Q: The target is a carrier domain-containing protein from Enterobacterales.

Target sequence: MIDYNEVYSKVRDMLCEAKDMELASISEDMPLSQLKLDSLDYVELMLLANKEFGVTIETDVFADKPELKLRELCEFISQQSL

Starting antibody Fv, with its heavy (HC) and light (LC) chains each numbered sequentially: VH: QVQLQESGPGLVKPSETLSLTCTVSGFTYTTALNHWVRQAPGKGLEWLGVISTRGISAYNTPFTSRLTISVDTSKNQFSLKLSSVTAADTAVYYCARLEPPDEIHWGQGTLVTVSS VL: EIVLTQSPDFQSVTPKEKVTITCRASQSVSTSLHWYQQKPDQSPKLLIKHASTLESGIPSRFSGSGSGTDFTLTINSLEAEDAATYYCQQTYQLQSTFGQGTKLEIK

The two are predicted to dock like this:
């Protein structure tokens, strides 16, 4: 199991860079839909999870989940590690 | 108009490293997913891997030990290195660029032959 | 690894007939399946994206359908220029895969 705080830190940093946001403007309780991610941003999250944590995320993790929070995504990644 | 051009040696000796570069021009989006795909003579398409503009990559499973894909955003290029090649690596190599939301552009392909 | 199996491998077809090519995925890929056409010595050309969306500039005789594991490419009235090899591709997983291809020839 990978440390949740390590997962959150890396995902937050990637999202802030992708959307040109300040770190303080993003929180664990923020819905992903609020970040206005495009299709390539979702694939970059998939790449990050695979490269940094060895976790494979499929597109249905994001599909039709407008209220999915950043904490929930990071918990999923943290719990999927071997 | 987005254009992709593969470049590199057309002939590589067995056990050496195959190295190709794709040069991208005419794009309007700075973010993209850049792919390599190959096709052995008379065979189907084989996805090799992808790299994001930020340099995060993923590879097709059989290639994880031999393949490196890299990006040089200052030159608008992304590259492929495939080590320890054999005759089985003889193929046409294509680069492709996926731009938001779902627009894909292909290079024309370059034949690489692995032969003594 | 998601395996895509196309059917048939080869088909010889009379002009103006309807042609159907299938792609079956080894697990659900939702609608993340795309169809390409490739003519000899040419790059692949995207025809259908996301199972059923016709790519800009592609003739309306091409259509796609399906979701999950079973997908179909249809050419409603075959033209001589449609002689080519056709591939399905899934992008549901990061490690994308292609089907083995279906070659269409004109009788």
């Amino acid at each position: 199991m990978i440390d949740y705080n390590e997962v959150y830190s890396k995902v937050r940093d990637m999202l802030c860079e992708a959307k040109d946001m300040e770190l303080a403007s993003i929180s664990e309780d923020m819905p992903l839909s609020q970040l206005k991610l495009d299709s390539l941003d979702y694939v970059e999250l998939m790449l990050l999870a695979n490269k940094e944590f060895g976790v494979t995320i499929e597109t249905d993790v994001f599909a039709d989940k407008p209220e999915l929070k950043l904490r929930e995504l990071c918990e999923f990644i943290s719990q999927q590690s071997l | 108009q987005v254009q992709l051009q593969e470049s590199g040696p057309g002939l590589v000796k067995p056990s050496e490293t195959l190295s190709l570069t794709c040069t991208v021009s005419g794009f309007t989006y700075t973010t993209a997913l850049n792919h390599w795909v190959r096709q052995a003579p008379g065979k189907g398409l084989e996805w090799l891997g992808v790299i994001s503009t930020r340099g995060i990559s993923a590879y097709n499973t059989p290639f994880t030990s031999r393949l490196t894909i890299s990006v040089d955003t200052s030159k608008n290029q992304f590259s492929l290195k495939l080590s320890s090649v054999t005759a089985a690596d003889t193929a046409v190599y294509y680069c492709a660029r996926l731009e938001p939301p779902d627009e894909i552009h292909w290079g024309q392909g370059t034949l690489v032959t692995v032969s003594s | 690894e998601i395996v895509l199996t196309q059917s048939p491998d080869f088909q010889s077809v009379t002009p103006k007939e309807k042609v159907t090519i299938t792609c079956r995925a080894s697990q659900s890929v939702s609608t993340s399946l795309h169809w390409y056409q490739q003519k000899p010595d040419q790059s692949p050309k995207l025809l259908i994206k996301h199972a059923s969306t016709l790519e800009s500039g592609i003739p309306s005789r091409f259509s796609g359908s399906g979701s999950g594991t079973d997908f179909t490419l249809t050419i409603n009235s075959l033209e001589a220029e449609d002689a080519a090899t056709y591939y399905c591709q899934q992008t549901y997983q990061l490690q994308s895969t292609f089907g083995q291809g279906t070659k269409l020839e004109i009788k």

A: All structures and binding effects here are computed predictions, not experimental measurements.

Q: What happens on mutating HC alanine 32 to aspartate?

A: HC Ala32, in CDR-H1, just grazes target Leu40. The variant is predicted to bind far worse than the starting design. It has no reliable pose, but a charge beside that nonpolar leucine may be costly to bury.

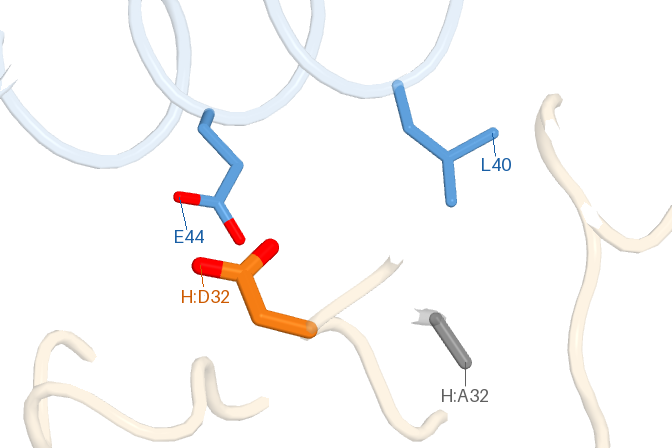
HC alanine 32 to aspartate, overlaid on the earlier pose, with the old side chain gray, the new one orange, and target Leu40 and Glu44 blue. The close-ups each come from a single predicted structure, whose polar contacts are dashed; the text counts only contacts that most of the models share.

Q: What about HC alanine 58 to valine?

A: HC Ala58, in CDR-H2, lightly touches target Leu47 and Asn50. Computed binding goes down, so the starting design remains the current lead. The variant cannot be placed with confidence; possibly a branched side chain fits less comfortably than a methyl group.

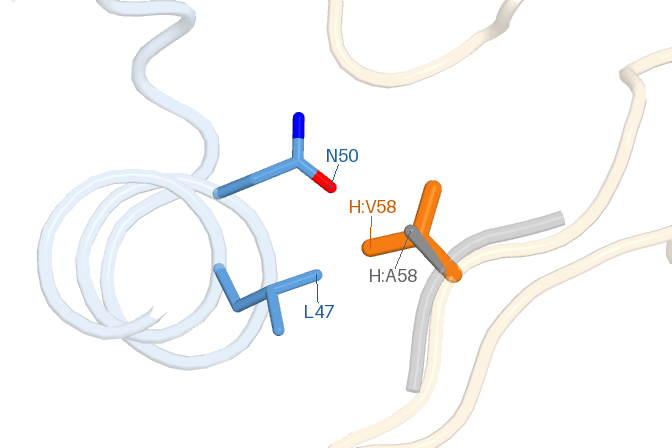
HC alanine 58 to valine, beside target Leu47 and Asn50.

Q: How does LC tyrosine 92 to asparagine fare?

A: LC Tyr92, in CDR-L3, lies against target Glu58 and Asp60 and hydrogen-bonds to the latter. The mutation is favored by the calculation, and this variant becomes the current lead. Asn92 engages target Thr59 instead: their backbones pair, and the asparagine also hydrogen-bonds to the threonine's backbone and side chain. A short polar residue probably suits this close approach better than a bulky ring.

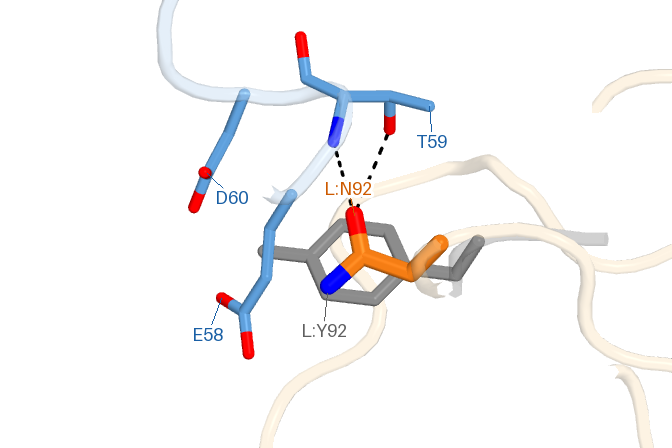
LC tyrosine 92 to asparagine, with target Glu58, Thr59 and Asp60.

Q: Suppose HC isoleucine 56 to tryptophan is combined with LC asparagine 92 to arginine?

A: In the current lead, HC Ile56 of CDR-H2 rests on target Leu47 and Lys51, while LC Asn92 bonds to target Thr59. Computed binding goes down sharply, and no dependable pose emerges. Both replacements are larger and could crowd the interface, but their effects cannot be separated.

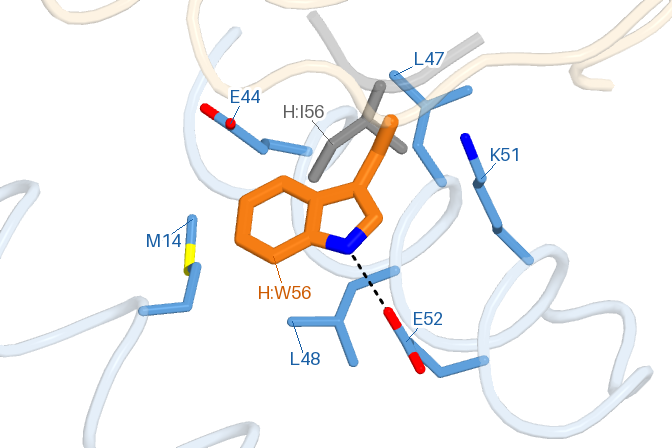
HC isoleucine 56 to tryptophan, with target residues including Leu47, Leu48 and Lys51.

Q: What does HC arginine 54 to tyrosine do?

A: HC Arg54, in CDR-H2, forms salt bridges with target Glu17 and Glu44. This variant is strongly disfavored by the calculation. Its placement is uncertain, but a neutral ring cannot supply the positive charge that complements those glutamates, which is a likely cause.

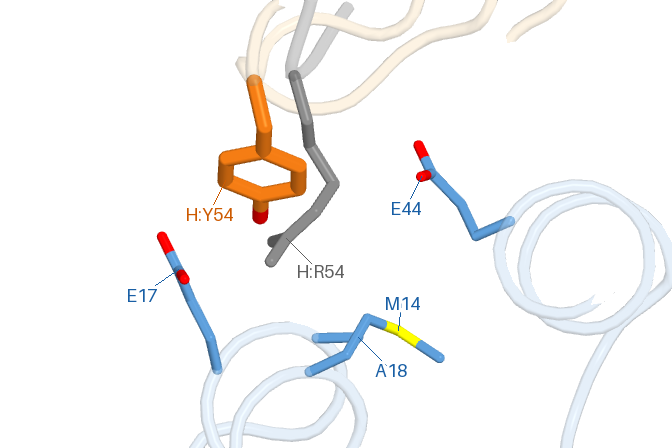
HC arginine 54 to tyrosine, near target Met14, Glu17, Ala18 and Glu44.

Q: And LC asparagine 92 to aspartate?

A: LC Asn92 hydrogen-bonds to the backbone and side chain of target Thr59. The variant is predicted to bind worse than the current lead. Asp92 keeps the backbone pairing and the bond to the threonine's side chain, but its own side chain no longer bonds to the target backbone. It also brings a negative charge near target Glu58, so repulsion probably counts against it despite its similar shape.

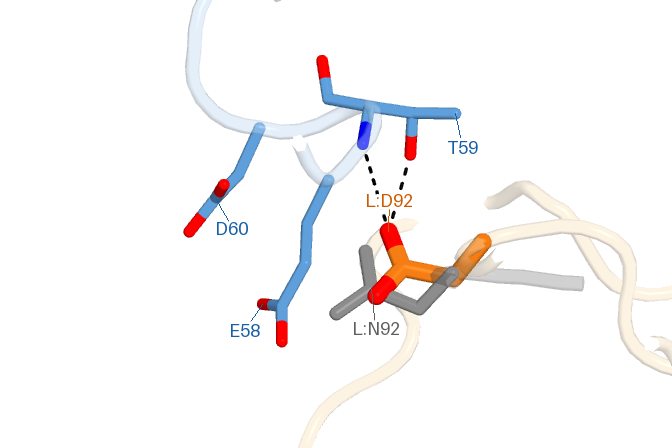
LC asparagine 92 to aspartate, with target Glu58, Thr59 and Asp60.

Q: What comes of HC proline 101 to phenylalanine?

A: HC Pro101, in CDR-H3, hydrogen-bonds through its backbone to target Ser39. Computed binding is essentially unchanged, and the current lead stays. Phe101 makes no consistent contact with the target, suggesting that the backbone bond is dispensable and the ring adds little.

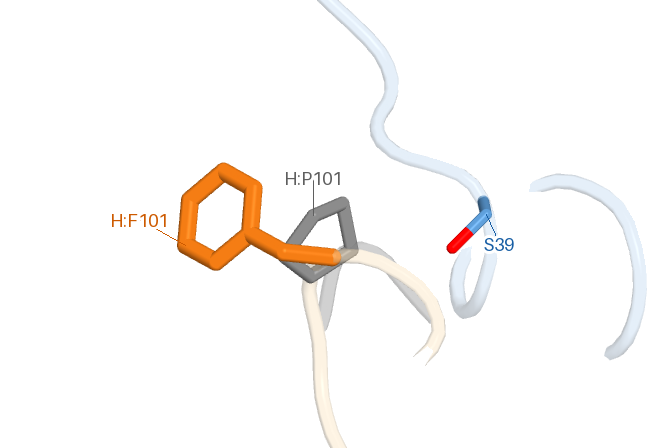
HC proline 101 to phenylalanine, near target Ser39.

Q: How about LC asparagine 92 to lysine?

A: LC Asn92 holds target Thr59, which lies between the acidic Glu58 and Asp60. The mutation is disfavored by the calculation. Lys92 lies against both acids, forms salt bridges with them and retains the backbone pairing, while HC Arg54 gains packing against target Glu44. However, the side-chain hydrogen bonds from position 92 to target Thr59 disappear, as does the one from LC Ser32. The salt bridges apparently fail to repay the loss of that close polar fit.

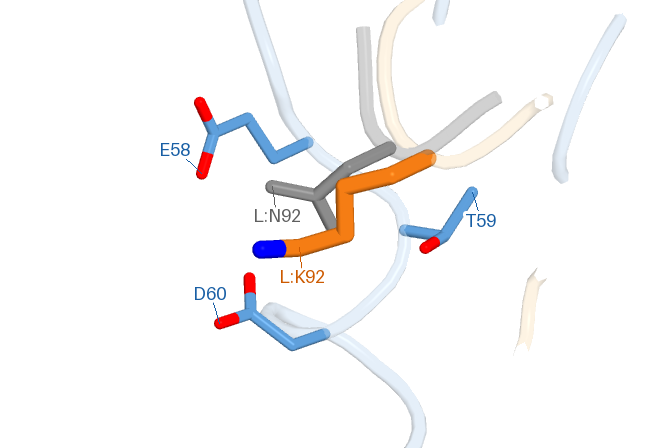
LC asparagine 92 to lysine, with target Glu58, Thr59 and Asp60.

Q: What is the effect of LC serine 30 to lysine?

A: LC Ser30, in CDR-L1, has only marginal contact with target Asp60. The variant is predicted to bind much worse. Lysine might seem a natural partner for aspartate, but there is no trustworthy pose, and the contacts do not explain the drop.

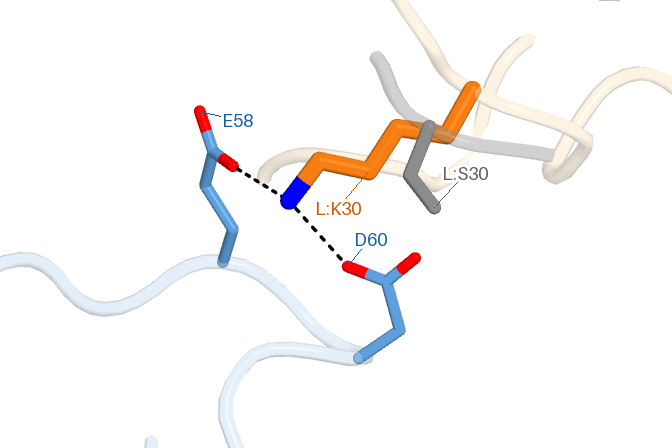
LC serine 30 to lysine, near target Glu58 and Asp60.

Q: And LC glutamine 95 to leucine?

A: LC Gln95, in CDR-L3, has no persistent contact with the target. Computed binding goes down. Leu95 has none either, but LC Asn92 loses its side-chain hydrogen bond to the backbone of target Thr59. Glutamine may therefore help indirectly, by supporting the loop's shape.

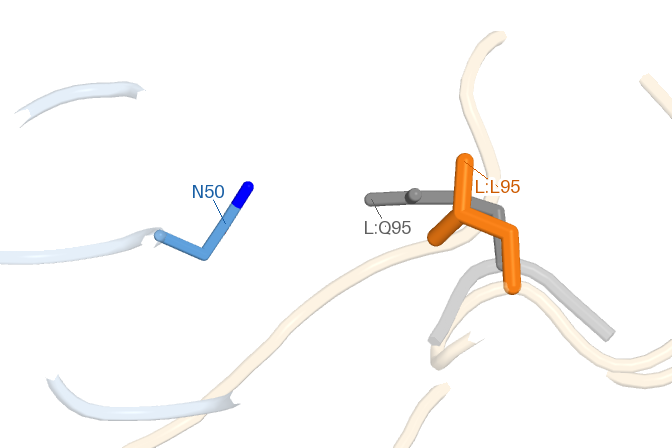
LC glutamine 95 to leucine, with target Asn50.

Q: What does HC alanine 58 to valine do now that LC Asn92 is present?

A: HC Ala58 still just brushes target Leu47 and Asn50. The variant is predicted to bind worse than the current lead. This time valine is modelled nestling against both residues, so the added contact brings no net benefit. The extra bulk might disturb the fit nearby, though the contacts do not show how.

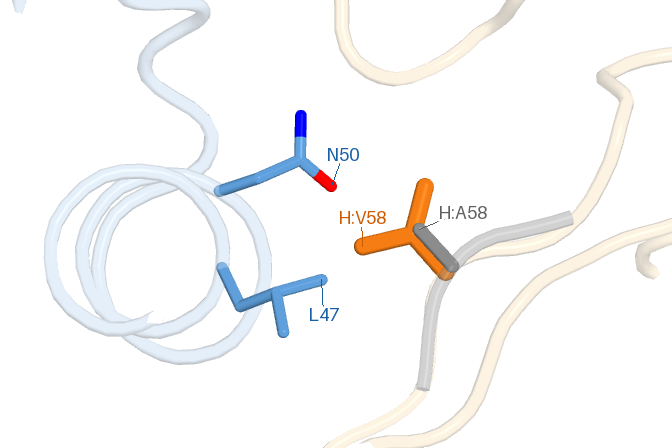
HC alanine 58 to valine, with target Leu47 and Asn50.

Q: What happens with LC glutamine 93 to serine?

A: LC Gln93, in CDR-L3, rests against target Glu58 and hydrogen-bonds to it. The calculation has no clear preference, so glutamine stays. Ser93 still touches the glutamate but lacks the hydrogen bond, which suggests that this bond contributes little.

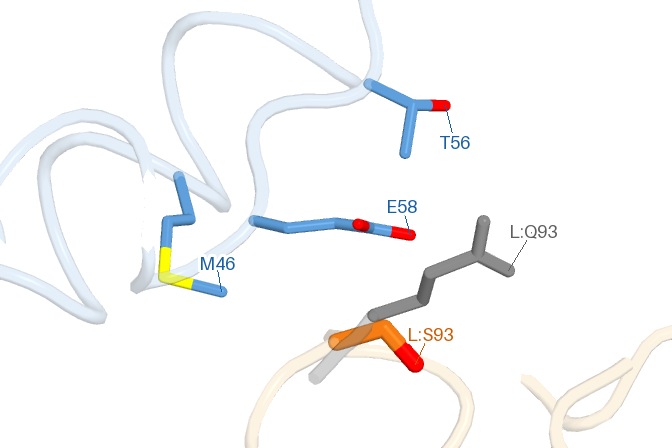
LC glutamine 93 to serine, near target Met46, Thr56 and Glu58.

Q: How does LC asparagine 92 to threonine compare?

A: LC Asn92 bonds to target Thr59 through both backbone and side chain. The variant is predicted to bind about equally well, and the current lead keeps asparagine. Thr92 preserves the backbone pairing and the bond to the target threonine's side chain, which seems sufficient. Aspartate keeps those same bonds yet is disfavored, pointing again to its charge.

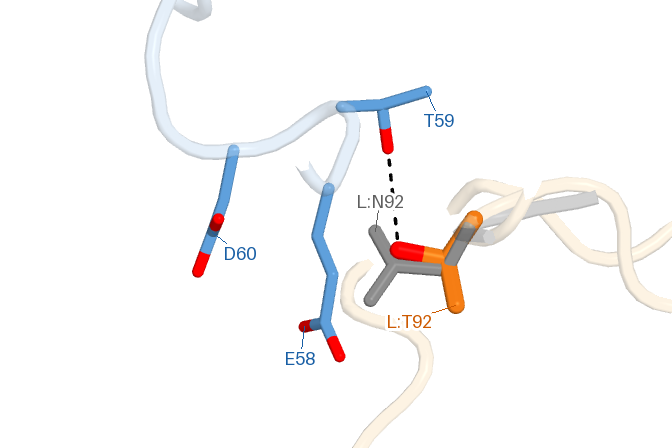
LC asparagine 92 to threonine, with target Glu58, Thr59 and Asp60.

Q: What about HC arginine 54 to serine?

A: HC Arg54 pairs with the charges of target Glu17 and Glu44. Computed binding goes down steeply, and the variant has no convincing pose. Since small serine and large tyrosine are both strongly disfavored, the position probably depends on arginine's positive charge and long reach.

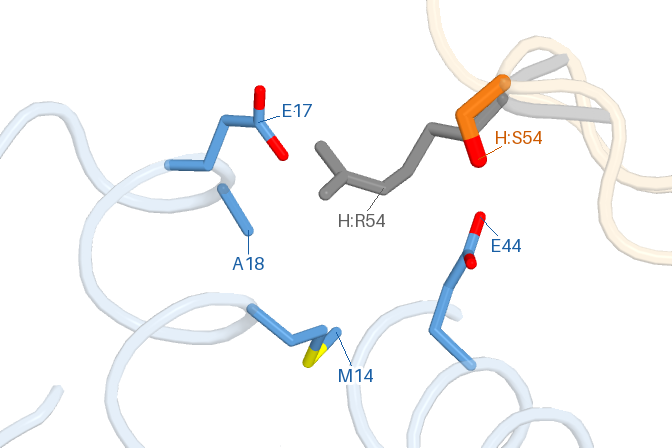
HC arginine 54 to serine, overlaid on the earlier pose, with target Met14, Glu17, Ala18 and Glu44.

Q: And LC glutamine 27 to tyrosine?

A: LC Gln27, in CDR-L1, only skims target Glu58. Computed binding stays about level, and the mutation is not carried forward. Tyr27 lies against that glutamate and hydrogen-bonds to it, but these contacts may merely replace equally good ones with water.

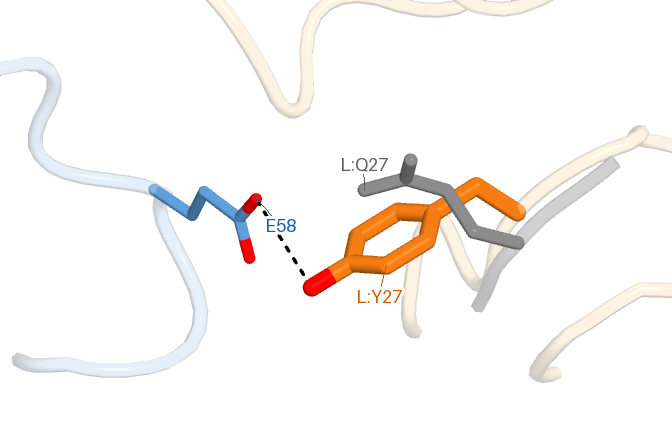
LC glutamine 27 to tyrosine, beside target Glu58.

Q: What does HC proline 101 to glycine do?

A: HC Pro101 has its backbone hydrogen bond to target Ser39. The variant is predicted to bind better and becomes the current lead, retaining LC Asn92. Gly101 has no lasting target contact, so direct interactions do not explain the gain. Phenylalanine also removes the proline without helping, so glycine's particular flexibility may let CDR-H3 settle more comfortably.

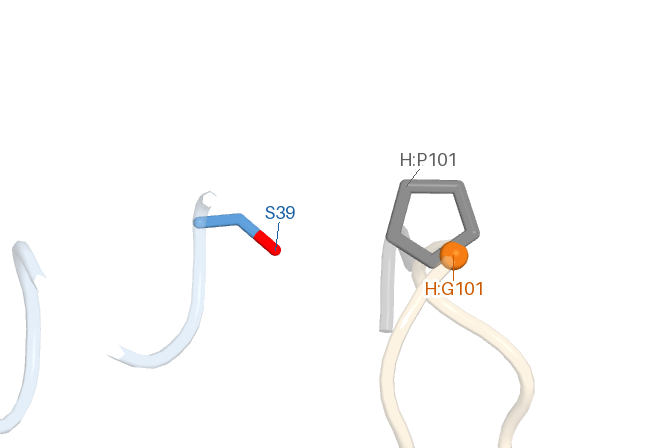
HC proline 101 to glycine, near target Ser39.

Q: What about HC threonine 31 to lysine together with HC isoleucine 56 to leucine?

A: HC Thr31, in CDR-H1, grazes target Leu40, and HC Ile56 sits against target Leu47 and Lys51. Computed binding goes up, and both mutations join the current lead. Lys31 leans on target Leu40 and forms salt bridges with Asp38 and Asp41, although it also approaches the target's positive Lys19. Leu56 keeps the isoleucine's contacts and reaches target Leu48 too. Charge pairing, improved nonpolar fit or both could be responsible, since neither mutation appears alone.

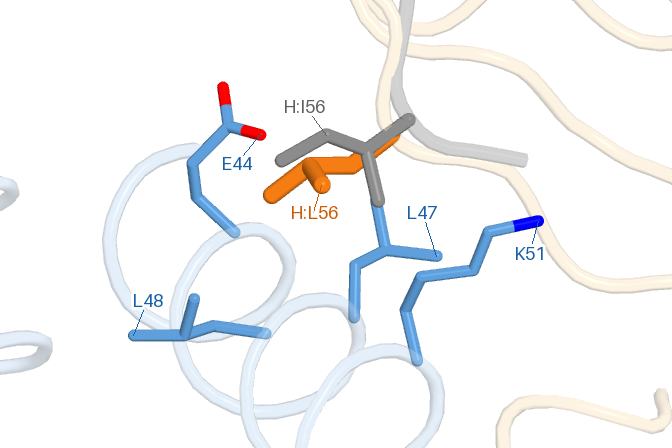
HC isoleucine 56 to leucine, with target Glu44, Leu47, Leu48 and Lys51.

Q: Which design comes out best overall?

A: That last variant, which combines LC tyrosine 92 to asparagine, HC proline 101 to glycine, HC threonine 31 to lysine and HC isoleucine 56 to leucine. It is predicted to bind far better than the starting design, with moderate confidence in the modelled interface.

Its sequence: VH: QVQLQESGPGLVKPSETLSLTCTVSGFTYTKALNHWVRQAPGKGLEWLGVISTRGLSAYNTPFTSRLTISVDTSKNQFSLKLSSVTAADTAVYYCARLEPGDEIHWGQGTLVTVSS VL: EIVLTQSPDFQSVTPKEKVTITCRASQSVSTSLHWYQQKPDQSPKLLIKHASTLESGIPSRFSGSGSGTDFTLTINSLEAEDAATYYCQQTNQLQSTFGQGTKLEIK

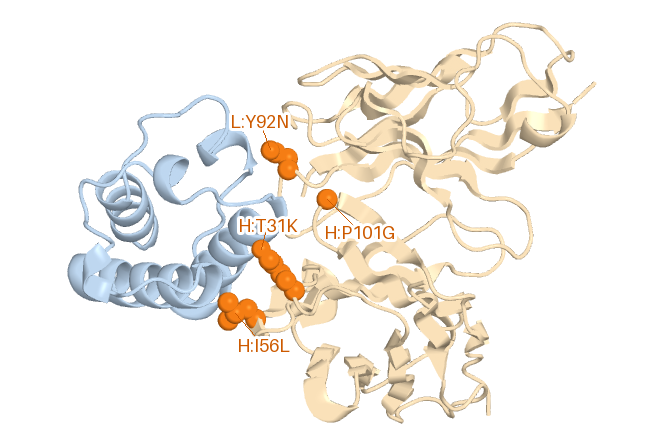
The whole final complex, with the target pale blue, the binder pale orange and side chains that differ from the start as orange spheres.

Q: So what does this target want from a binder?

A: The predictions favor nonpolar packing on its helices, supported by well-placed charges and hydrogen bonds. HC Leu33, Leu98 and Pro100 gather around target Leu40, while HC Leu56 and LC Leu94 cover the patch around target Leu47. Of these positions only HC 56 is varied, and a medium aliphatic side chain appears to suit it.

For the acidic surface, the predictions favor arginine at HC 54, facing target Glu44. Lysine at HC 31, facing target Asp38 and Asp41, is favored at least in company with HC Leu56. At LC 92 they prefer a short, neutral hydrogen-bonding residue, asparagine or threonine, against target Thr59. They also favor glycine at HC 101, alanine at HC 58 and glutamine at LC 95, whereas LC 27 and 93 tolerate the replacements tried.

They argue against removing HC Arg54, placing aspartate at HC 32 or LC 92, and adding lysine at LC 30 or 92 simply because target acids are nearby. Additional contacts alone do not reliably raise computed binding.